A binder for this site on the bacterial toxin YoeB has to satisfy two kinds of chemistry at once. Tryptophan, tyrosine and leucine side chains offer greasy surface to bury, but they lie among arginines, lysines and aspartates, whose charges are costly to take out of water without a partner.

The target sequence is: MINKIFTSPEVNKYLEKHNLIQYFKKSVQKLKNEQNTGLDFKKREPKSLNIWSFRITKKYRAWCKRENDILKIYLIDDHQ

The starting binder, a nanobody, is: EVQLVESGGGLVQAGGSLRLSCVASGIGAHLDLAAWYRQPPGNERDWVATILVELKDYADSVKGRFTVSRDNAKNTLYLQMNSLEPEDTATYYCWDYSREIWGQGTLVTVSS

The two are predicted to dock like this:
């Protein structure tokens, strides 16, 4: 269960520039409610690093480190 | 499309150093989240190091000897390898998490 989300200043600027803030908020709310359908919320290799990704839209993903119930968002990218 | 090309491999004596490069090219190419893997002769591909923006993680076998870094202006990922051992002999690959692509590899041979 995810309870807290942190973003870096660089991530915030990216979300604003690409008009992604509302989409990002929706994805975060889904994660907090464990409604992960369509988010493709998955842990990346090697699993010991706790790197996870989830979709913001069809085009954009967030990349994060997970620490228990906290997600720290480090990168948004365009994965088309 | 995005492509990755590794370089910098070669033959080096044990105790020596090498710096590997992985250049990313193509529209939207970036190496903010990328990794180095290596494949020793006749073995499986093993994880070596990962960079996520400024965060760096290493396999235990290389901690203190290898350093991953990147130059965003050149879209280049580096692996600085110091105090090389014969067990470091492998083909080294760069991996882009975002696009799930490998480079072609660069061979490192460490002689005793």
């Amino acid at each position: 269960m995810i309870n807290k989300i942190f973003t870096s200043p660089e991530v915030n600027k990216y979300l604003e520039k690409h008009n992604l803030i509302q989409y990002f908020k929706k994805s975060v709310q889904k994660l907090k409610n464990e409604q992960n359908t369509g988010l493709d919320f998955k842990k990346r290799e090697p699993k010991s690093l706790n790197i996870w990704s989830f979709r913001i839209t069809k085009k954009y993903r967030a990349w994060c480190k997970r620490e228990n119930d906290i997600l720290k968002i480090y990168l948004i990218d365009d994965h088309q | 499309e995005v492509q990755l090309v590794e370089s910098g491999g070669g033959l080096v004596q044990a105790g020596g150093s090498l710096r590997l490069s992985c250049v990313a090219s193509g529209i939207g190419a970036h190496l903010d989240l990328a990794a180095w893997y290596r494949q020793p002769p006749g073995n499986e591909r093993d994880w070596v190091a990962t960079i996520l923006v400024e965060l760096k993680d290493y396999a235990d076998s290389v901690k203190g000897r290898f350093t991953v870094s990147r130059d965003n202006a050149k879209n280049t990922l580096y692996l600085q390898m110091n105090s090389l051992e014969p067990e470091d002999t492998a083909t080294y690959y760069c991996w882009d998490y975002s696009r799930e692509i490998w480079g072609q590899g660069t061979l490192v041979t460490v002689s005793s």

Residues are numbered sequentially along each chain, not by an antibody scheme. The structures and binding effects here may be plausible, but all are computed and none is measured. Each candidate makes substitutions in the parent sequence, meaning the best binder so far, and is compared with it.

Leu33→Lys, Thr50→Lys and Arg99→Tyr together yield a binder predicted to grip the target far less firmly. In the parent, Leu33 in CDR1 rests on the target's Trp63, Thr50 in CDR2 meets its Leu49, and Arg99 in CDR3 only grazes the site. The candidate has no reliable pose. Two new charges facing greasy surface could explain this, but the three effects cannot be separated.

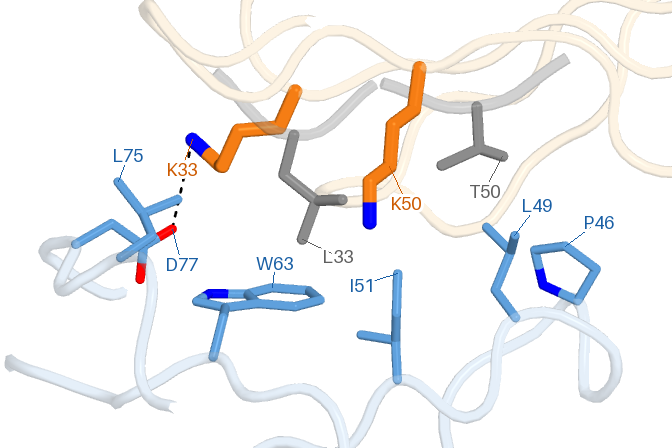
Leu33→Lys and Thr50→Lys near target Trp63 and Leu49, with old side chains gray, new ones orange and target residues blue. Dashes in these pictures mark polar contacts in a single prediction; some don't hold up in repeat predictions, and the text doesn't count them.

Thr50→Ile alone brings a probable large impairment. Isoleucine still lies against the target's Leu49, but in CDR3, Tyr97 stops packing against target Arg44 and Ser98 loses a hydrogen bond to target Arg61. The larger side chain may shift how the nanobody sits, at the expense of contacts elsewhere.

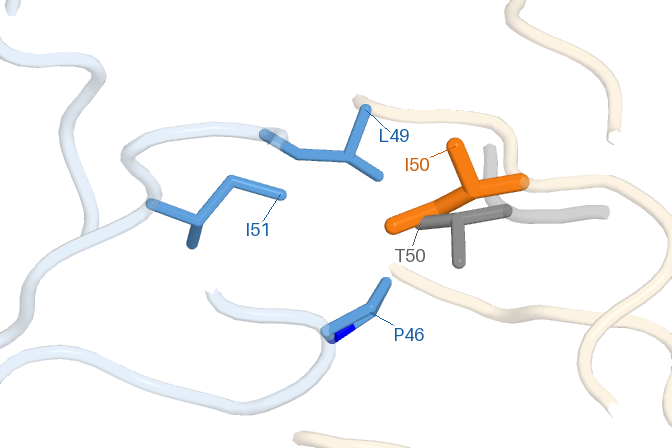
Thr50→Ile beside target Pro46, Leu49 and Ile51.

With Leu33→Glu, Asp57→Ser and Glu100→Ala, predicted affinity is much lower. The parent has two salt bridges, from Asp57 in CDR2 to target Lys65 and from Glu100 in CDR3 to target Arg44. This candidate removes both acids and puts a charge where Leu33 met target Trp63. Any of these could be why the model cannot place it with confidence.

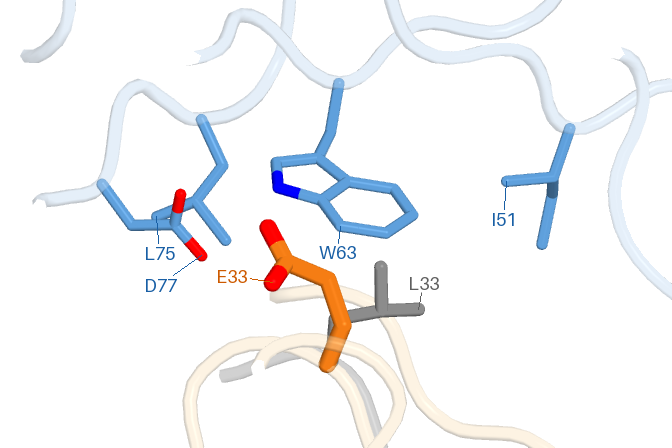
Leu33→Glu, laid onto the parent's pose, near target Ile51, Trp63 and Leu75.

For Leu33→Phe, the computed result is much weaker binding. Leucine's contact with target Trp63 gives way to no dependable pose. Phenylalanine is hydrophobic too, so the likely trouble is shape: a broad, rigid ring may not fit here.

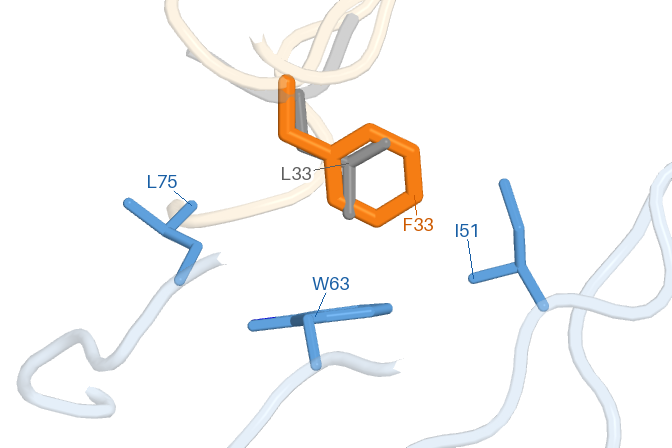
Leu33→Phe among target Ile51, Trp63 and Leu75.

Arg99→Pro gives a binder expected to hold the target far more loosely. Arg99 merely brushes target Asp78 and His79, so its contacts do not explain why the pose becomes uncertain. Proline restricts the backbone, however, and may distort the neighboring Ser98, whose backbone hydrogen-bonds to target Arg61 and His79.

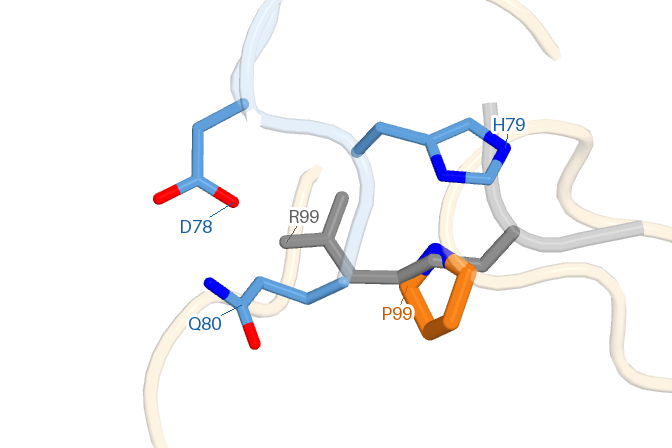
Arg99→Pro near target Asp78, His79 and Gln80.

Combining Leu33→Phe, Leu52→Ala and Glu100→Lys probably impairs binding severely, and no convincing complex emerges. Alanine removes most of a CDR2 side chain that lay against target Lys65 and Tyr74, while lysine reverses the charge facing target Arg44. Since Leu33→Phe is already damaging alone, we learn little about the other two.

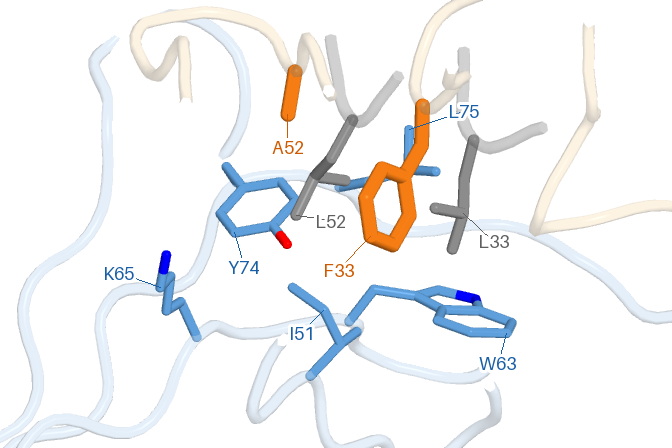
Leu33→Phe and Leu52→Ala with target Trp63, Lys65 and Tyr74.

The Asp57→Glu candidate has a predicted affinity similar to the parent's. The longer acid keeps both the salt bridge to target Lys65 and the contact with target Leu49. Nearby, the binder's Glu54 gains packing on target Tyr74 as its Leu52 leaves Lys65. With no net gain, Asp57 stays.

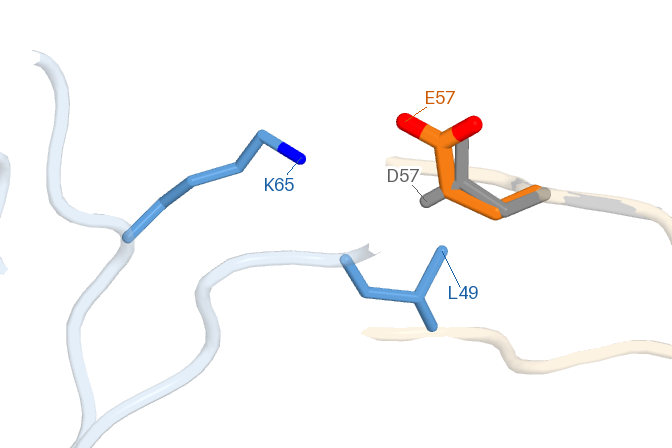
Asp57→Glu beside target Leu49 and Lys65.

Leu33→Asn is computed to bind much more weakly, again without a trustworthy pose. Asparagine is close to leucine in size, but its polar amide is a poor replacement against target Trp63. Together with the phenylalanine result, this suggests that both polarity and shape matter here.

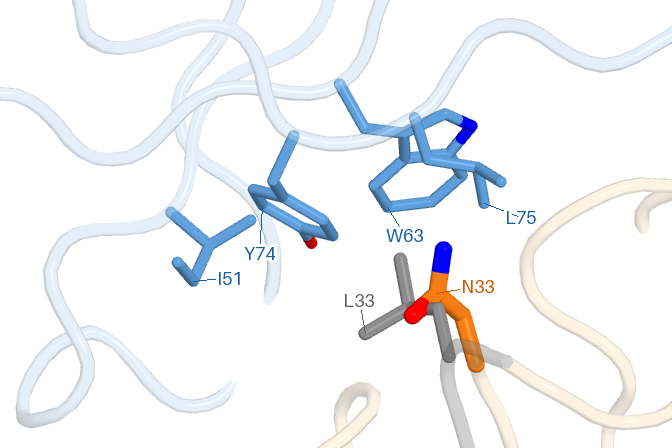
Leu33→Asn near target Ile51, Trp63 and Leu75.

His30→Phe yields a binder predicted to grip about as firmly as the parent. This CDR1 histidine only skims target Leu75 and Asp77, and phenylalanine makes no lasting contact. Little seems to be lost or gained, and His30 remains.

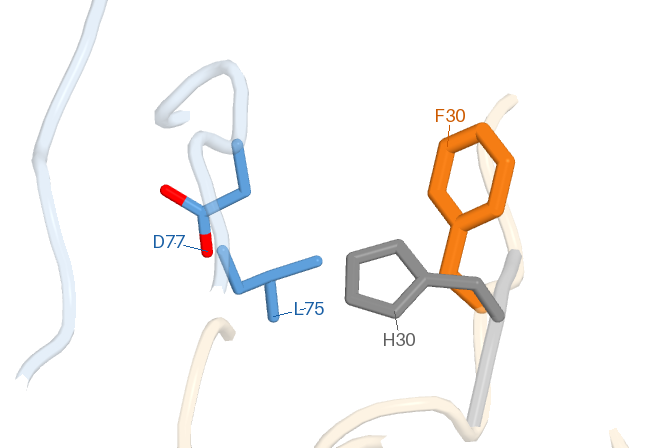
His30→Phe near target Leu75 and Asp77.

Asp32→Tyr is a probable improvement. Both residues pack against target Leu75 from CDR1, so the contact partner alone does not explain the gain. An aromatic ring plausibly covers leucine better than a carboxylate, which prefers water. Tyr32 enters the parent sequence.

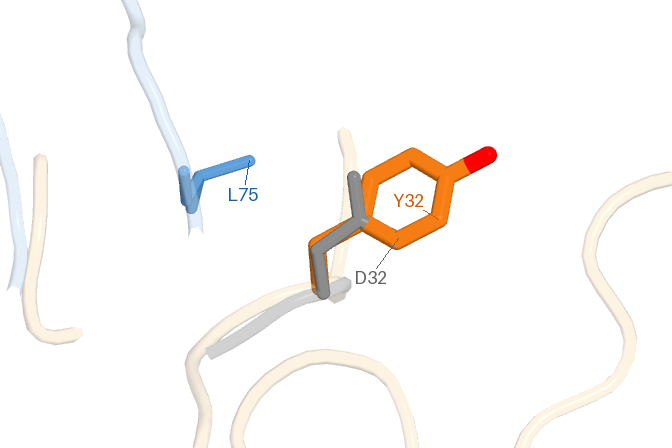
Asp32→Tyr beside target Leu75.

With Leu33→Ile, Ser98→Thr and Arg99→Asp, predicted affinity is higher. Ile33 keeps the contact with target Trp63 and also reaches target Leu75. Thr98 preserves the hydrogen bond to target Asp77 and makes backbone bonds to target Arg61 and His79, which this parent's Ser98 does not. Asp99 stays peripheral, and the binder's Leu52 loses contact with target Lys65. No single substitution can claim the credit, and all three are carried forward.

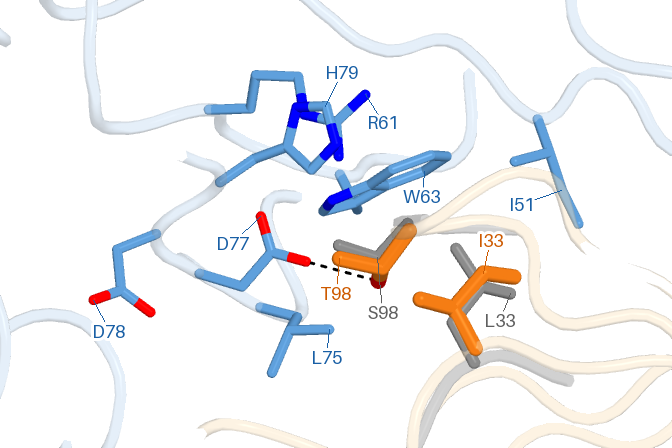
Ser98→Thr and Leu33→Ile with target Arg61, Trp63, Leu75, Asp77 and His79.

The computation for Asp57→Asn gives much weaker binding and no settled pose. Aspartate touches target Leu49 and pairs with target Lys65. The amide has nearly the same shape but no charge, which suggests that a small polar residue here depends on the salt bridge.

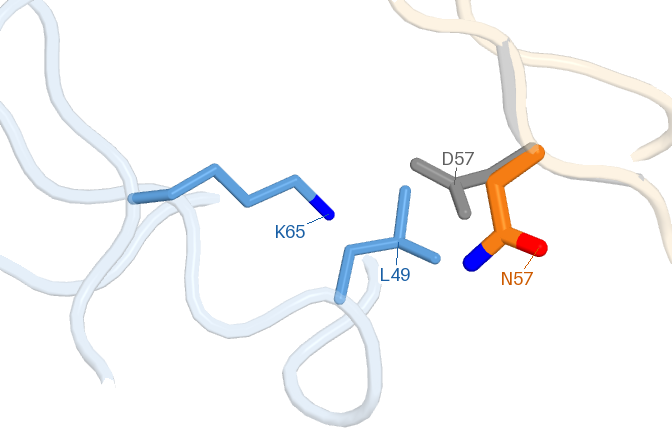
Asp57→Asn, laid onto the parent's pose, near target Leu49 and Lys65.

Ile33→Val, Thr98→Ser and Glu100→Lys produce a binder expected to grip far less firmly. Val33 keeps target Trp63 but loses Leu75. Ser98 gives up the backbone bond to target His79 while adding a side-chain bond to Arg61. Lys100 replaces a salt bridge with a positive charge close to target Lys42 and Arg44. That repulsion is a natural suspect, though it is not tested alone.

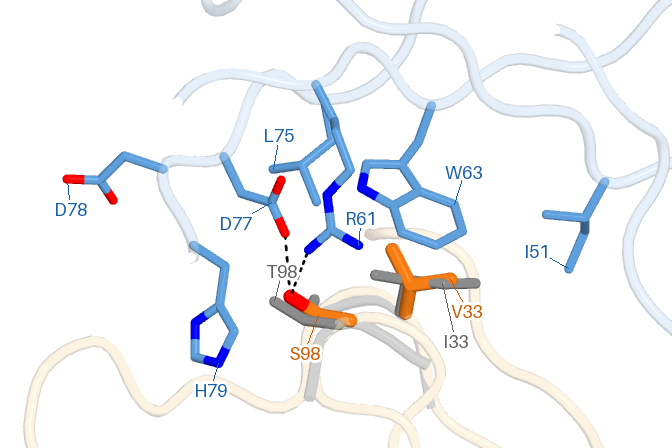
Thr98→Ser and Ile33→Val with target Arg61, Trp63, Leu75 and His79.

Tyr97→Ala probably causes a large impairment. The tyrosine lies against target Arg44 and Trp63 and hydrogen-bonds to the backbone of target Glu45, whereas alanine hardly reaches the surface. Other contacts rearrange, with the binder's framework Trp47 leaving target Pro46 and its Tyr37 meeting it, but these shifts apparently cannot compensate.

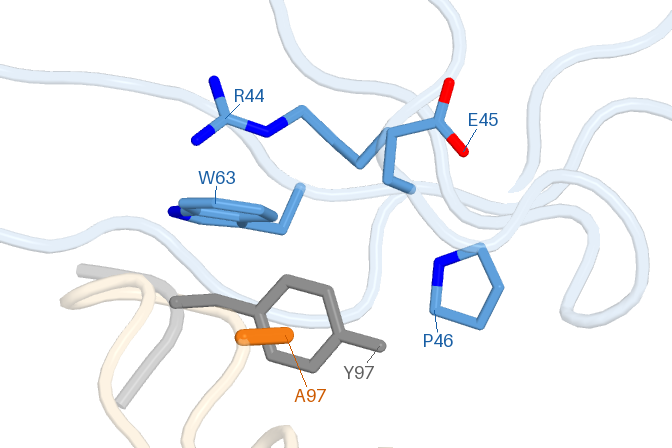
Tyr97→Ala among target Arg44, Glu45, Pro46 and Trp63.

For Thr50→Tyr, Asp57→Trp and Glu100→Asp, modelled affinity is much lower and the pose is unresolved. Two large rings replace small residues that both touched target Leu49, so crowding is plausible. The bridge to target Lys65 also goes, and the acid facing target Arg44 is shortened. The blame cannot be divided.

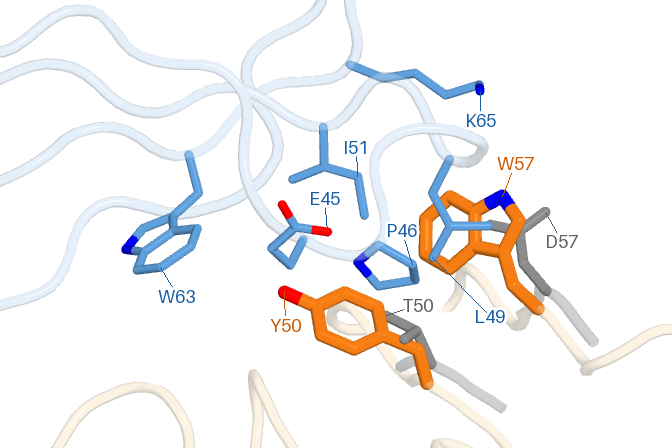
Thr50→Tyr and Asp57→Trp near target Leu49, Ile51 and Lys65.

Leu52→Val is computed to weaken binding. Valine keeps the contact with target Tyr74 and adds target Ile51, yet the binder's Val53 loses target Leu75, and its Thr98 meets target Trp63 but loses the bond to Asp77. The shorter side chain may draw the binder into a less favorable position.

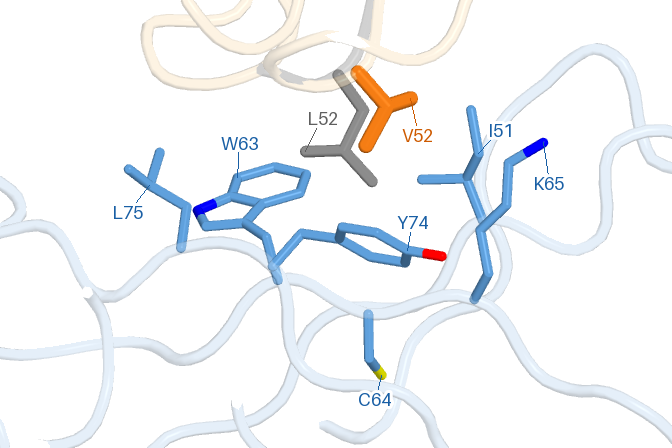
Leu52→Val near target Ile51, Lys65 and Tyr74.

Ile33→Val by itself gives a binder predicted to hold about as firmly as the parent. Valine retains target Trp63 and loses Leu75, while the binder's Leu52 picks up target Ile51. The Leu75 contact therefore looks dispensable, and the earlier loss with Val33 more likely involves Lys100 or Ser98. Ile33 stays.

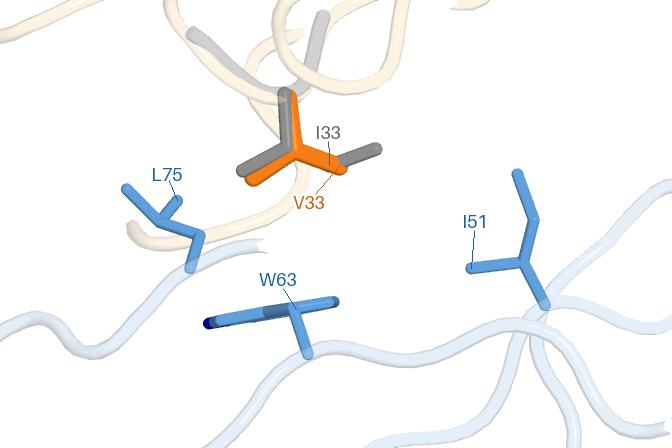
Ile33→Val among target Ile51, Trp63 and Leu75.

Asp57→Phe makes for a probable improvement. The salt bridge disappears, but the ring packs against target Leu49, Ile51 and Lys65, and the binder's Leu52 also reaches Ile51. Lysine has a long hydrocarbon stem, so it can partner a ring as well as an acid. Broader packing seems to repay the lost charge, which asparagine could not do. Phe57 joins the parent sequence.

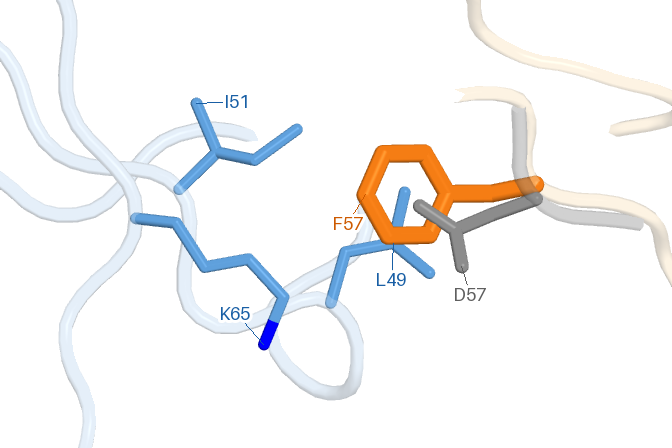
Asp57→Phe with target Leu49, Ile51 and Lys65.

With Tyr97→Thr, predicted affinity is much lower. Threonine still touches target Trp63 but loses Arg44 and the backbone bond to Glu45, and in CDR2, Val53, Glu54 and Leu55 each lose a contact. As with alanine, a short side chain seems unable to span what tyrosine does.

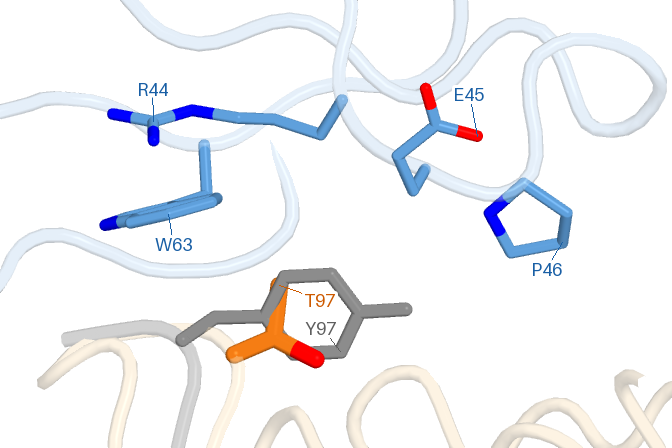
Tyr97→Thr among target Arg44, Glu45, Pro46 and Trp63.

The best design overall carries Asp32→Tyr, Leu33→Ile, Asp57→Phe, Ser98→Thr and Arg99→Asp. It has a confidently modelled interface and is predicted to bind far better than the starting nanobody.

Its sequence is: EVQLVESGGGLVQAGGSLRLSCVASGIGAHLYIAAWYRQPPGNERDWVATILVELKFYADSVKGRFTVSRDNAKNTLYLQMNSLEPEDTATYYCWDYTDEIWGQGTLVTVSS

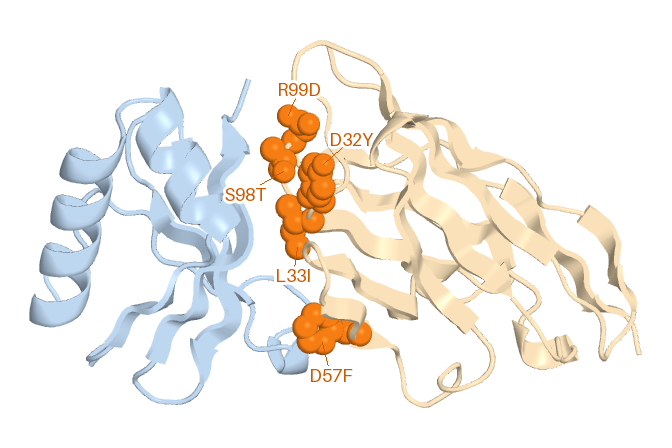
The whole final complex, with the target pale blue, the binder pale orange and the side chains that differ from the start as orange spheres.

The predictions favor a binder that covers this target's hydrophobic surface with side chains of well-matched size. Binder position 33 suits a branched aliphatic residue against target Trp63, and position 32 suits tyrosine against target Leu75. Around target Leu49, Ile51 and Lys65, phenylalanine does best at binder position 57, with an acid as a workable alternative, alongside Thr50 and Trp47. Leucine at binder position 52, together with residues 53 to 55, covers target Tyr74.

In CDR3, the predictions favor keeping Tyr97 for its combined packing and hydrogen bond, Thr98 for its bonds to target Arg61, Asp77 and His79, and probably Glu100 opposite target Arg44. They argue against a ring or polar residue at binder position 33, added bulk at 50, valine at 52, a neutral amide at 57, a small residue at 97 and proline at 99. A positive charge at 100 also looks unfavorable, although it appears only alongside other substitutions.